# Sequence changes in a designed binder to an Rrf2 family protein

The target is an Rrf2 family protein from Oscillospiraceae; the sequence shown may be one domain of it.

Target sequence: MFITRETDYALRILRALSDGKRRHLAQVCEQQLVPSSFAYKIIRKLERAGYLEVARGTGGGCTLTADLRTWTLFDLLDAMGEDFRVNACIDPAFECPWRNRYGACPTNSRLCEIQRTINAELQRHTIYQLLFDDSSDAR

Starting binder sequence: QQARRYPKGTIRYRLRALKESGMVVDAGELILYIEYAQRFLRKMEQNGDKDEEEKRFLEEILASLQEQLKKAQ

The two are predicted to dock like this:
């Protein structure tokens, strides 16, 4: 499954920070039902990718720095290190037994085309749209 | 190693590994990774990202992939 629990939890964390207020991570995890065992790893990935900043020390917390209205699901999946390849052979570093034995692989070419279509679709959805779908705004 | 700035499994990690290997053998893969590099450069510009080392890396790998694509066609 290329959209993992970590990415689901990341979306919950980003939602909790969406009002721009600095919030303590423990409070965010409690409110958003994010297990603390996942929180540290997720925060590190999001901070490295520029989604939030972490204030250290007494009174520390997390503050949103990403532009959720222009940053997309593709960007989040990449930041979380999700493997959303349609096939392992799309990675240039992958040692392909078929290509090593038989030469060029037309299946690889077709799968790259499919991957480009998937990438384009993931780029059409902003994180804001994922978090605040009109049908779910009744909260 | 040379891709230690990014977690394994990220597209940027794969782009750095590709730059170090120096070879992509398939036009489909070339087009795919060209698009990844182009998107990352556009995102850096959109966000005002001042990481000149990362920008230069992306520009270098993009130029290399585009040249390989021309030779493959």
């Amino acid at each position: 499954m290329f959209i993992t629990r970590e990415t689901d939890y990341a979306l919950r964390i980003l939602r909790a920070l969406s009002d721009g207020k600095r919030r303590h991570l423990a409070q965010v995890c409690e409110q958003q039902l994010v297990p603390s065992s996942f929180a540290y790893k997720i925060i590190r990935k999001l901070e490295r990718a520029g989604y939030l900043e972490v204030a250290r020390g007494t009174g520390g917390g997390c503050t949103l720095t990403a532009d959720l209205r222009t940053w997309t699901l593709f960007d989040l999946l990449d930041a979380m290190g999700e493997d959303f390849r349609v096939n392992a052979c799309i990675d240039p570093a992958f040692e392909c037994p078929w290509r090593n034995r038989y030469g060029a692989c037309p299946t690889n070419s077709r799968l790259c085309e499919i991957q480009r279509t998937i990438n384009a679709e993931l780029q059409r959805h902003t994180i804001y749209q994922l978090l605040f779908d009109d049908s779910s705004d009744a909260r | 190693q040379q891709a230690r700035r990014y977690p394994k499994g990220t597209i940027r990690y794969r782009l750095r590994a590709l730059k170090e290997s120096g070879m992509v053998v398939d036009a489909g893969e070339l087009i795919l990774y060209i698009e990844y590099a182009q998107r990352f450069l556009r995102k850096m510009e959109q966000n005002g990202d001042k990481d000149e080392e990362e920008k230069r890396f992306l520009e270098e790998i993009l130029a290399s992939l585009q040249e390989q694509l021309k030779k493959a066609q």

The structures and binding effects reported here, however plausible, are all computed, and none has been measured.

## 1. R5→H/R39→Y/N47→R

The mutant R5→H/R39→Y/N47→R outperformed the starting sequence in silico, and its three changes were carried forward as the parent sequence. Binder position 5 lies in the N-terminal loop, while 39 and 47 lie on helix 2. R39 had paired with target D75, hydrogen-bonded to T72 and packed on F74 and Q123. Y39 kept the T72 bond and the packing, and replaced the charge pair with a hydrogen bond to D75. N47 had bonded to and packed on target W71; R47 kept the packing and formed a salt bridge with D75. H5 lost only a marginal contact with R48. A plausible reason for the gain is that D75 kept a positive partner, now from position 47, while position 39 offered an aromatic ring to F74. The three changes were not separated here.

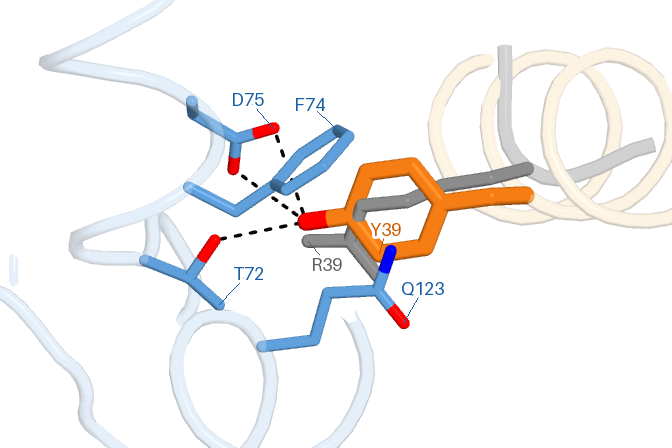
Close-up of R39→Y (old side chain gray, new one orange, target residues blue) with target T72, F74, D75 and Q123. Only one of the repeated predictions is pictured each time, with dashes for its possible hydrogen bonds; some don't hold up in repeat predictions, and the text doesn't count them.

## 2. M23→N/G28→L/R47→N

For M23→N/G28→L/R47→N, predicted binding was far weaker, and the parent sequence was retained. M23, in the loop between the helices, had packed on target P92 and A93, whereas N23 only grazed P92. At the start of helix 2, L28 packed on S109, where G28 had made slight contact with S109 and C112. N47 still packed on W71 and hydrogen-bonded to T70 and W71, but its charge pair with D75 was gone, although binder K43 formed one instead. Asparagine is shorter and more polar than methionine, so it probably suits the P92/A93 surface less well. How much each change cost cannot be told.

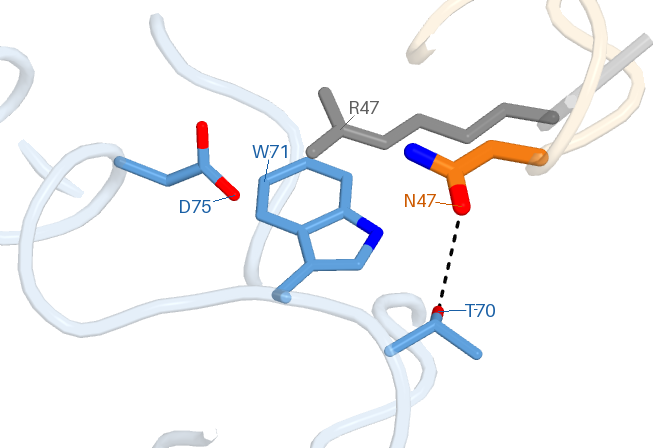
Close-up of R47→N with target T70, W71 and D75.

## 3. M23→L

The single change M23→L, in the loop between the helices, left predicted binding about the same, and the parent sequence stayed in place. L23 packed on target P92 and A93 just as M23 had, and K43 gained a salt bridge with D75. One nonpolar side chain replaced another of similar size, which probably explains the small effect.

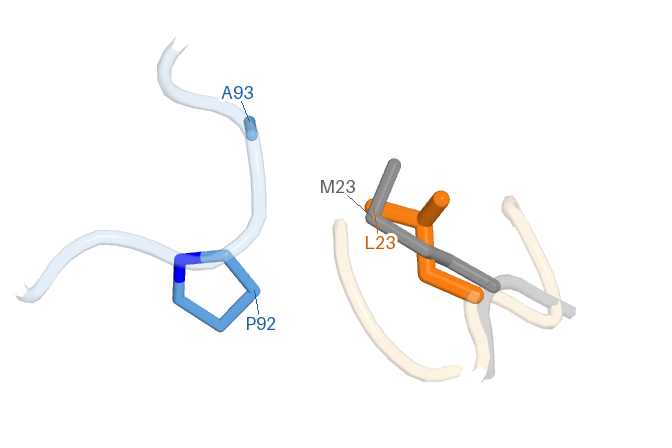
Close-up of M23→L with target P92 and A93.

## 4. R12→Q/Y33→F/E35→K

R12→Q/Y33→F/E35→K was predicted to weaken binding greatly, so none of its changes was kept. R12 is on helix 1 and made only slight contact with target D78. Y33 and E35 are on helix 2. Y33 packed on P92 and hydrogen-bonded to the backbone of I90, and E35 packed on R116 and formed a salt bridge with it. The model did not place this mutant reliably, so its new contacts are unknown. Phenylalanine lacks the tyrosine hydroxyl, but the likelier problem is charge: K35 would set a positive side chain against the positive R116. This remains an inference, because the changes were made together.

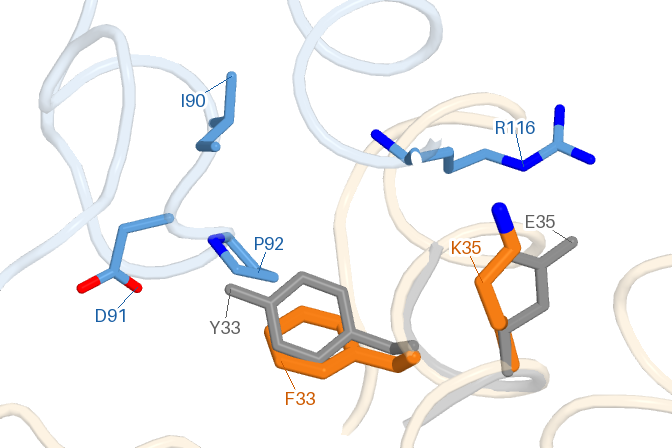
Close-up of Y33→F and E35→K, laid onto the pose of the earlier design, with target I90, D91, P92 and R116.

## 5. T10→S

With T10→S, in the loop just before helix 1, the modelled interaction became stronger, and the change joined the parent sequence. S10 packed on target D78, as T10 had. The differences appeared around it: binder P7 now packed on G81, R14 formed a salt bridge with D83, and E29 hydrogen-bonded to the backbone of D91, while giving up its packing on P92 and its bond to N108. Serine keeps the hydroxyl of threonine but lacks the methyl group, and the smaller side chain may have let the loop settle more closely.

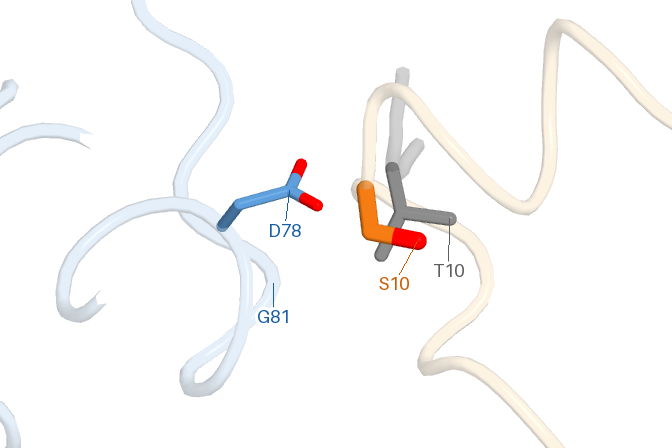
Close-up of T10→S with target D78 and G81.

## 6. M23→R/G28→A/K43→Q

M23→R/G28→A/K43→Q performed about as well as the parent sequence in silico and was not carried forward. In the loop, R23 still packed on target P92 and A93 and added a hydrogen bond to the backbone of P92. On helix 2, A28 packed on S109, and Q43 exchanged the bond of K43 to the backbone of T70 for one to D75. E29 lost its bond to the backbone of D91. Arginine's long carbon chain probably let it cover the same nonpolar surface as methionine.

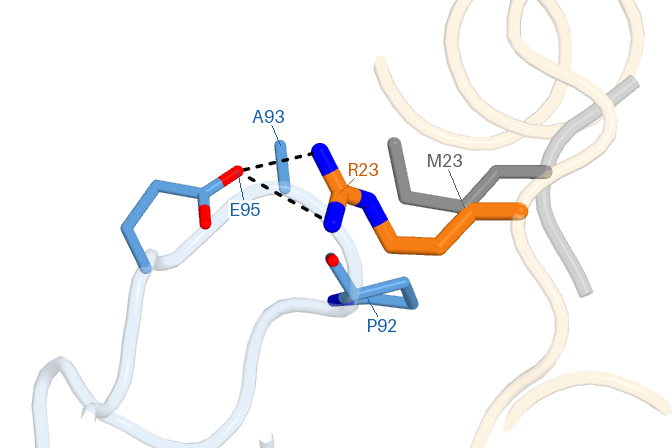
Close-up of M23→R with target P92, A93 and E95.

## 7. Y39→L

Y39→L, on helix 2, gave no clear change in predicted binding, and the parent sequence was kept. Y39 had hydrogen-bonded to target T72 and D75 and packed on F74, D75 and Q123. L39 lost both bonds but still packed on F74 and Q123. Nearby, K43 left the backbone of T70 and instead packed on D75, paired with its charge and bonded to Q123. The retained nonpolar packing, with K43 taking over at D75, may have offset the lost hydroxyl.

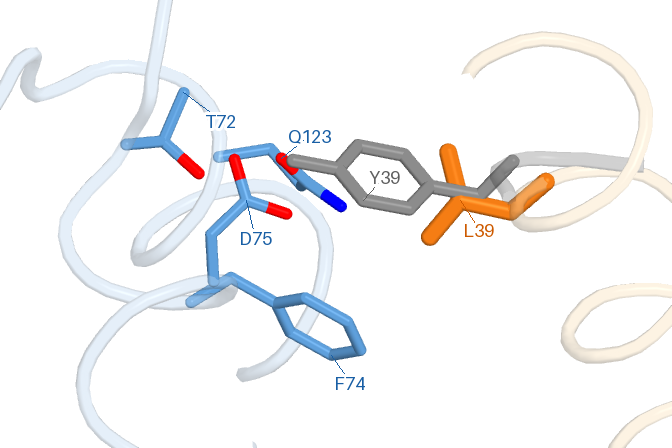
Close-up of Y39→L with target T72, F74, D75 and Q123.

## 8. K43→Q

K43→Q, also on helix 2, was predicted to bind about as well as the parent sequence, which remained unchanged. K43 had hydrogen-bonded to the backbone of target T70, and Q43 bonded to D75 instead. One polar contact replaced another, which is consistent with the flat result.

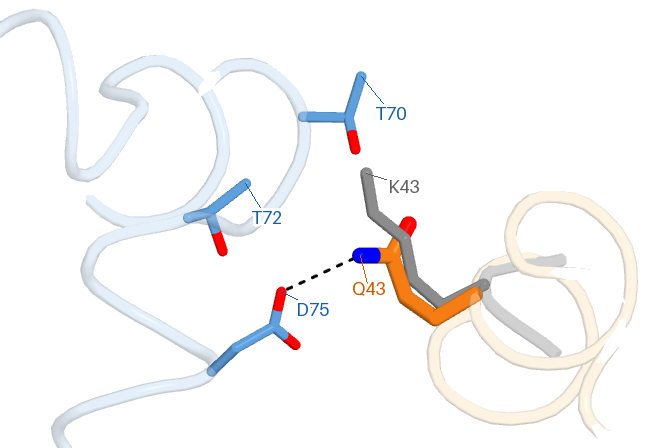
Close-up of K43→Q with target T70, T72 and D75.

## 9. I11→V/L18→G/V25→L

Taken together, I11→V/L18→G/V25→L left the modelled interaction about as strong as before, and the parent sequence was retained. Positions 11 and 18 are on helix 1, and 25 is in the loop that follows. V11 kept its backbone hydrogen bond to target D78 but lost the packing of I11 on F74, D78 and F84. G18 barely reached P92 and A93, where L18 had packed on P92. L25 packed on P92 as V25 had. The contacts alone would suggest a loss, and they do not explain why none was predicted.

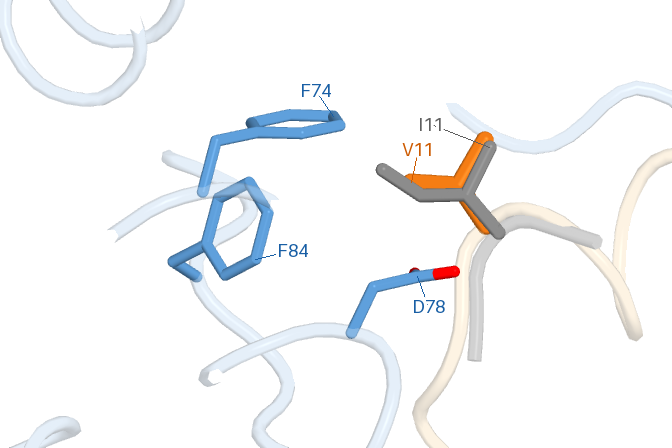
Close-up of I11→V with target F74, D78 and F84.

## 10. S10→H/L32→Y/Y39→T

S10→H/L32→Y/Y39→T underperformed the parent sequence by a wide margin in silico and was dropped. H10, in the loop, had no lasting contact, whereas S10 had packed on target D78. On helix 2, Y32 kept the packing of L32 on Q115 and R116 and added I90, but T39 retained only a slight touch on Q123. The whole binder shifted in the model: I11 lost F74 and D78, while R14 moved onto I90, D91 and P92. Threonine is probably too short to replace tyrosine against F74, but with three changes and a moved pose, the loss cannot be assigned.

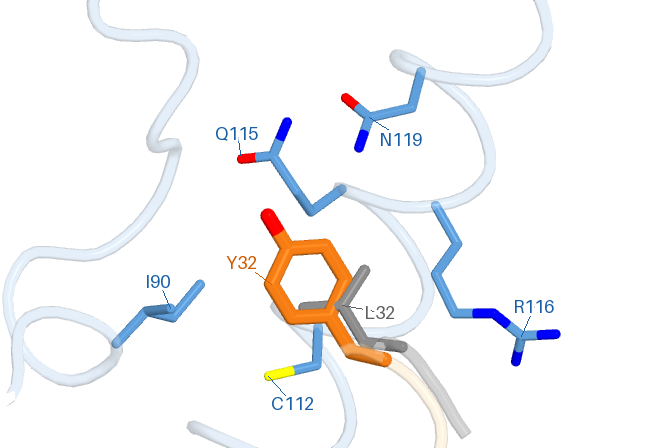
Close-up of L32→Y with target I90, C112, Q115, R116 and N119.

## 11. Q46→E

Q46→E, near the end of helix 2, had little predicted effect, and the parent sequence stood. Q46 had only brushed target T70, and E46 made no steady contact. A side chain this marginal probably has little influence on the interface.

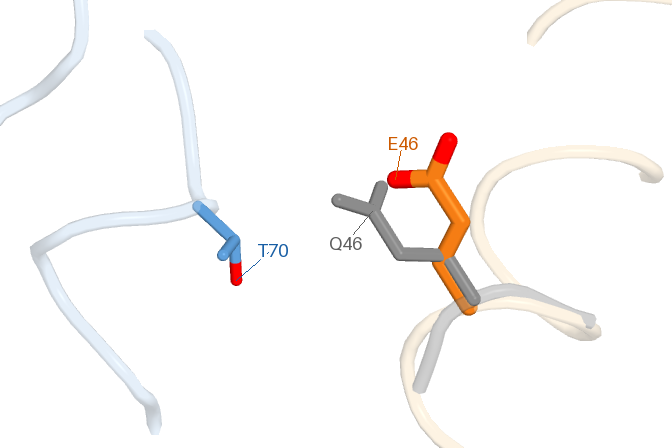
Close-up of Q46→E with target T70.

## 12. E29→F

E29→F, at the start of helix 2, was predicted to weaken binding severely, and the parent sequence was kept. E29 had formed a salt bridge with target R99, hydrogen-bonded to the backbone of D91 and packed on C112. F29 packed on I90, D91 and P92 instead, while M23 lost A93 and V25 lost P92. The added nonpolar contact apparently did not make up for the lost negative charge opposite R99.

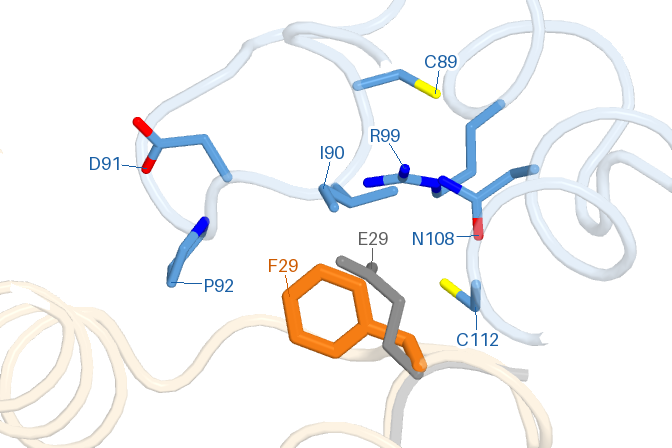
Close-up of E29→F with target C89, I90, D91, P92, R99, N108 and C112.

## 13. R14→P/L18→F/E29→Q

For R14→P/L18→F/E29→Q, predicted binding was weaker, so the parent sequence was retained. On helix 1, R14 had paired with target D83 despite lying close to the like-charged R85; P14 only packed on D91. F18 packed on P92, as L18 had. On helix 2, Q29 bonded to the backbone of I90 and packed on N108 and C112, but could not form the salt bridge of E29 with R99. The loss of two charge pairs probably contributed, though the share of each change is unknown.

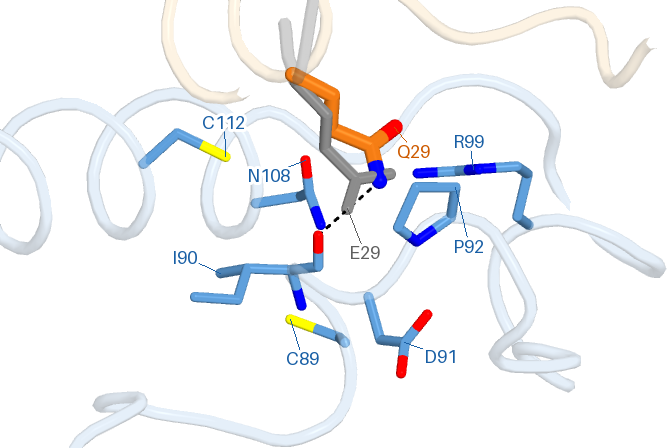
Close-up of E29→Q with target C89, I90, D91, P92, R99, N108 and C112.

## 14. Y39→K

Y39→K, on helix 2, made the modelled interaction much weaker and was not adopted. K39 still packed on target F74 and Q123 and formed a salt bridge with D75, in place of the tyrosine's bonds to T72 and D75. K43 also paired with D75. Crowding positive side chains around one acidic residue may be unfavorable, but the contacts do not account for so large a loss.

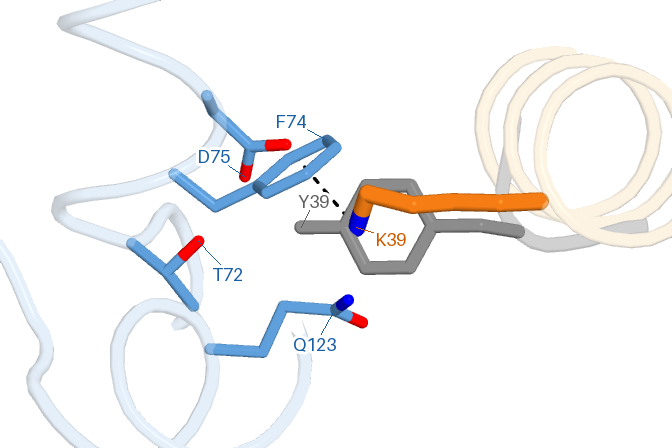
Close-up of Y39→K with target T72, F74, D75 and Q123.

## 15. H5→R

H5→R, which restored the original residue in the N-terminal loop, was predicted to bind about as well as the parent sequence, which was kept. H5 had made slight contact with target R48, and R5 formed a backbone hydrogen bond to it. Since that bond does not involve the side chain, the identity of residue 5 probably matters little.

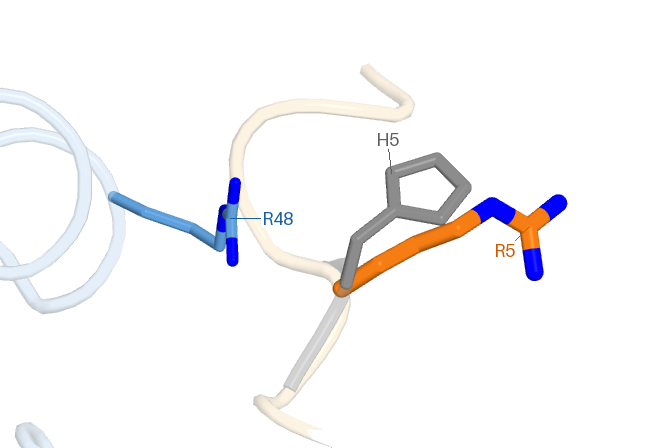
Close-up of H5→R with target R48.

## 16. S10→H

S10→H, in the loop before helix 1, underperformed in silico, and the parent sequence was retained. H10 hydrogen-bonded to the backbone of target D78 and packed on A79 and G81. Meanwhile P7 lost G81, I11 lost its packing on D78, and E29 lost its bond to the backbone of D91. The larger histidine probably disturbed its neighbors more than its own contacts repaid.

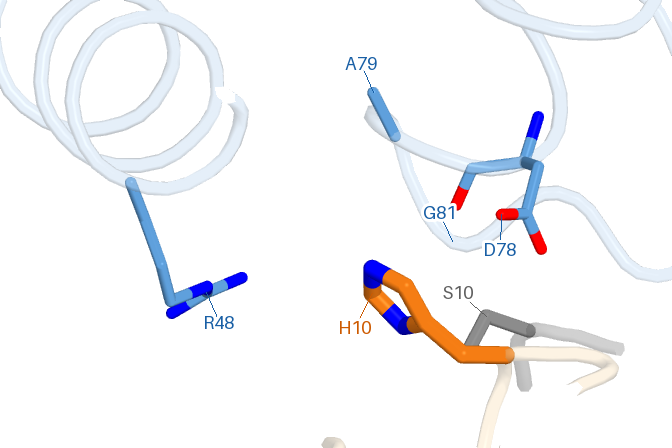
Close-up of S10→H with target R48, D78, A79 and G81.

## 17. I11→P/M23→R/D26→N

I11→P/M23→R/D26→N was predicted to weaken binding, and the parent sequence was left as it was. On helix 1, P11 still packed on target F74, D78 and F84 but lost the backbone hydrogen bond to D78, which R12 made instead. In the loop, R23 bonded to the backbone of P92 and paired with E95, and N26 stayed at the margin near R99 and N108. E29 lost D91 and C112. Proline has no backbone N–H to offer and often disrupts helices, so it is a likely contributor, though not an isolated one.

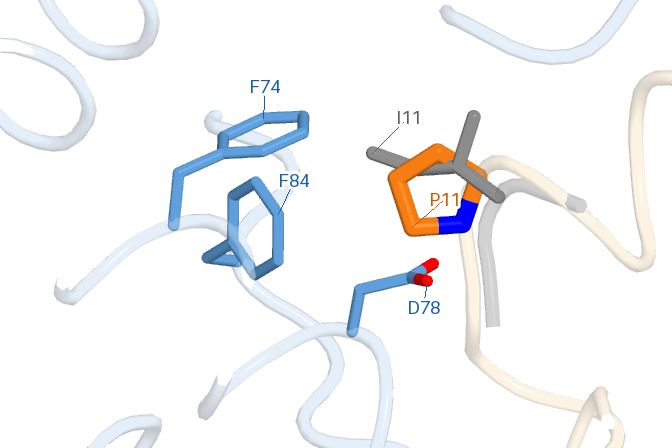
Close-up of I11→P with target F74, D78 and F84.

## 18. M23→L

M23→L, in the loop between the helices, was tested again, now alongside S10, and predicted binding was about the same. The parent sequence was kept. L23 packed on target P92 and A93 exactly as M23 had, so the two nonpolar side chains again appear interchangeable.

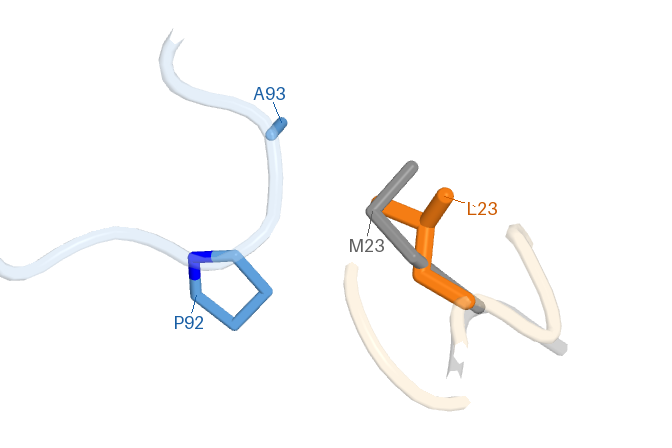
Close-up of M23→L with target P92 and A93.

## Final sequence

The best sequence carried R5→H, T10→S, R39→Y and N47→R, and its predicted binding was far stronger than that of the starting sequence.

Final binder sequence: QQARHYPKGSIRYRLRALKESGMVVDAGELILYIEYAQYFLRKMEQRGDKDEEEKRFLEEILASLQEQLKKAQ

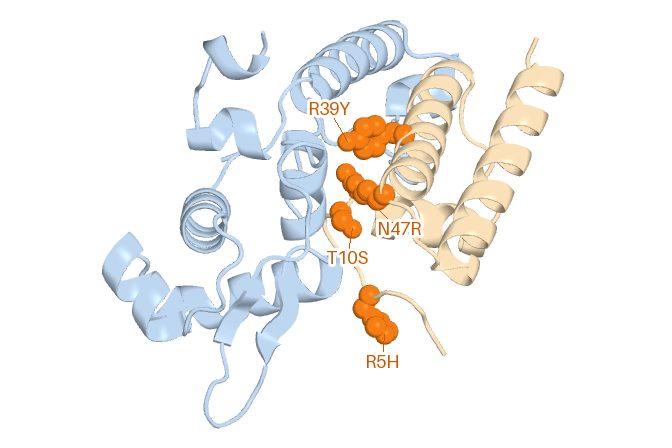
The whole final complex, with the target pale blue, the binder pale orange and the side chains that differ from the start shown as orange spheres.

## What this target favors in a binder

The predictions favor a small side chain at position 10, beside target D78 and G81: serine outperformed threonine, and histidine was worse. At position 29, they favor glutamate, which can pair with R99 and reach the backbone of D91. Phenylalanine there was far worse, and glutamine was part of a weaker mutant.

Position 39 faces F74, D75 and Q123 and favors a sizeable, uncharged side chain. Tyrosine and leucine scored alike, lysine was far worse, and threonine appeared in a poor mutant. Position 47 seems suited to arginine, which packs on W71 and pairs with D75, but it was never tested alone.

Position 23 needs enough carbon chain to cover P92 and A93. Methionine and leucine were equivalent, and arginine was tolerated in one combination, while asparagine appeared only in a much weaker one. At position 11, valine was tolerated among other changes, but proline is best avoided. Glutamate at 35 faces R116, so a positive charge there is a poor prospect, though this too was tested only in combination. Y36, which packs on F74 and bonds to N119, was never varied and is sensibly kept.

Positions 5, 43 and 46 accepted the single changes tried and offer room for other needs. Overall, the predictions favor matching charge at R99 and D75, keeping nonpolar cover over F74 and P92, and avoiding bulk beside D78.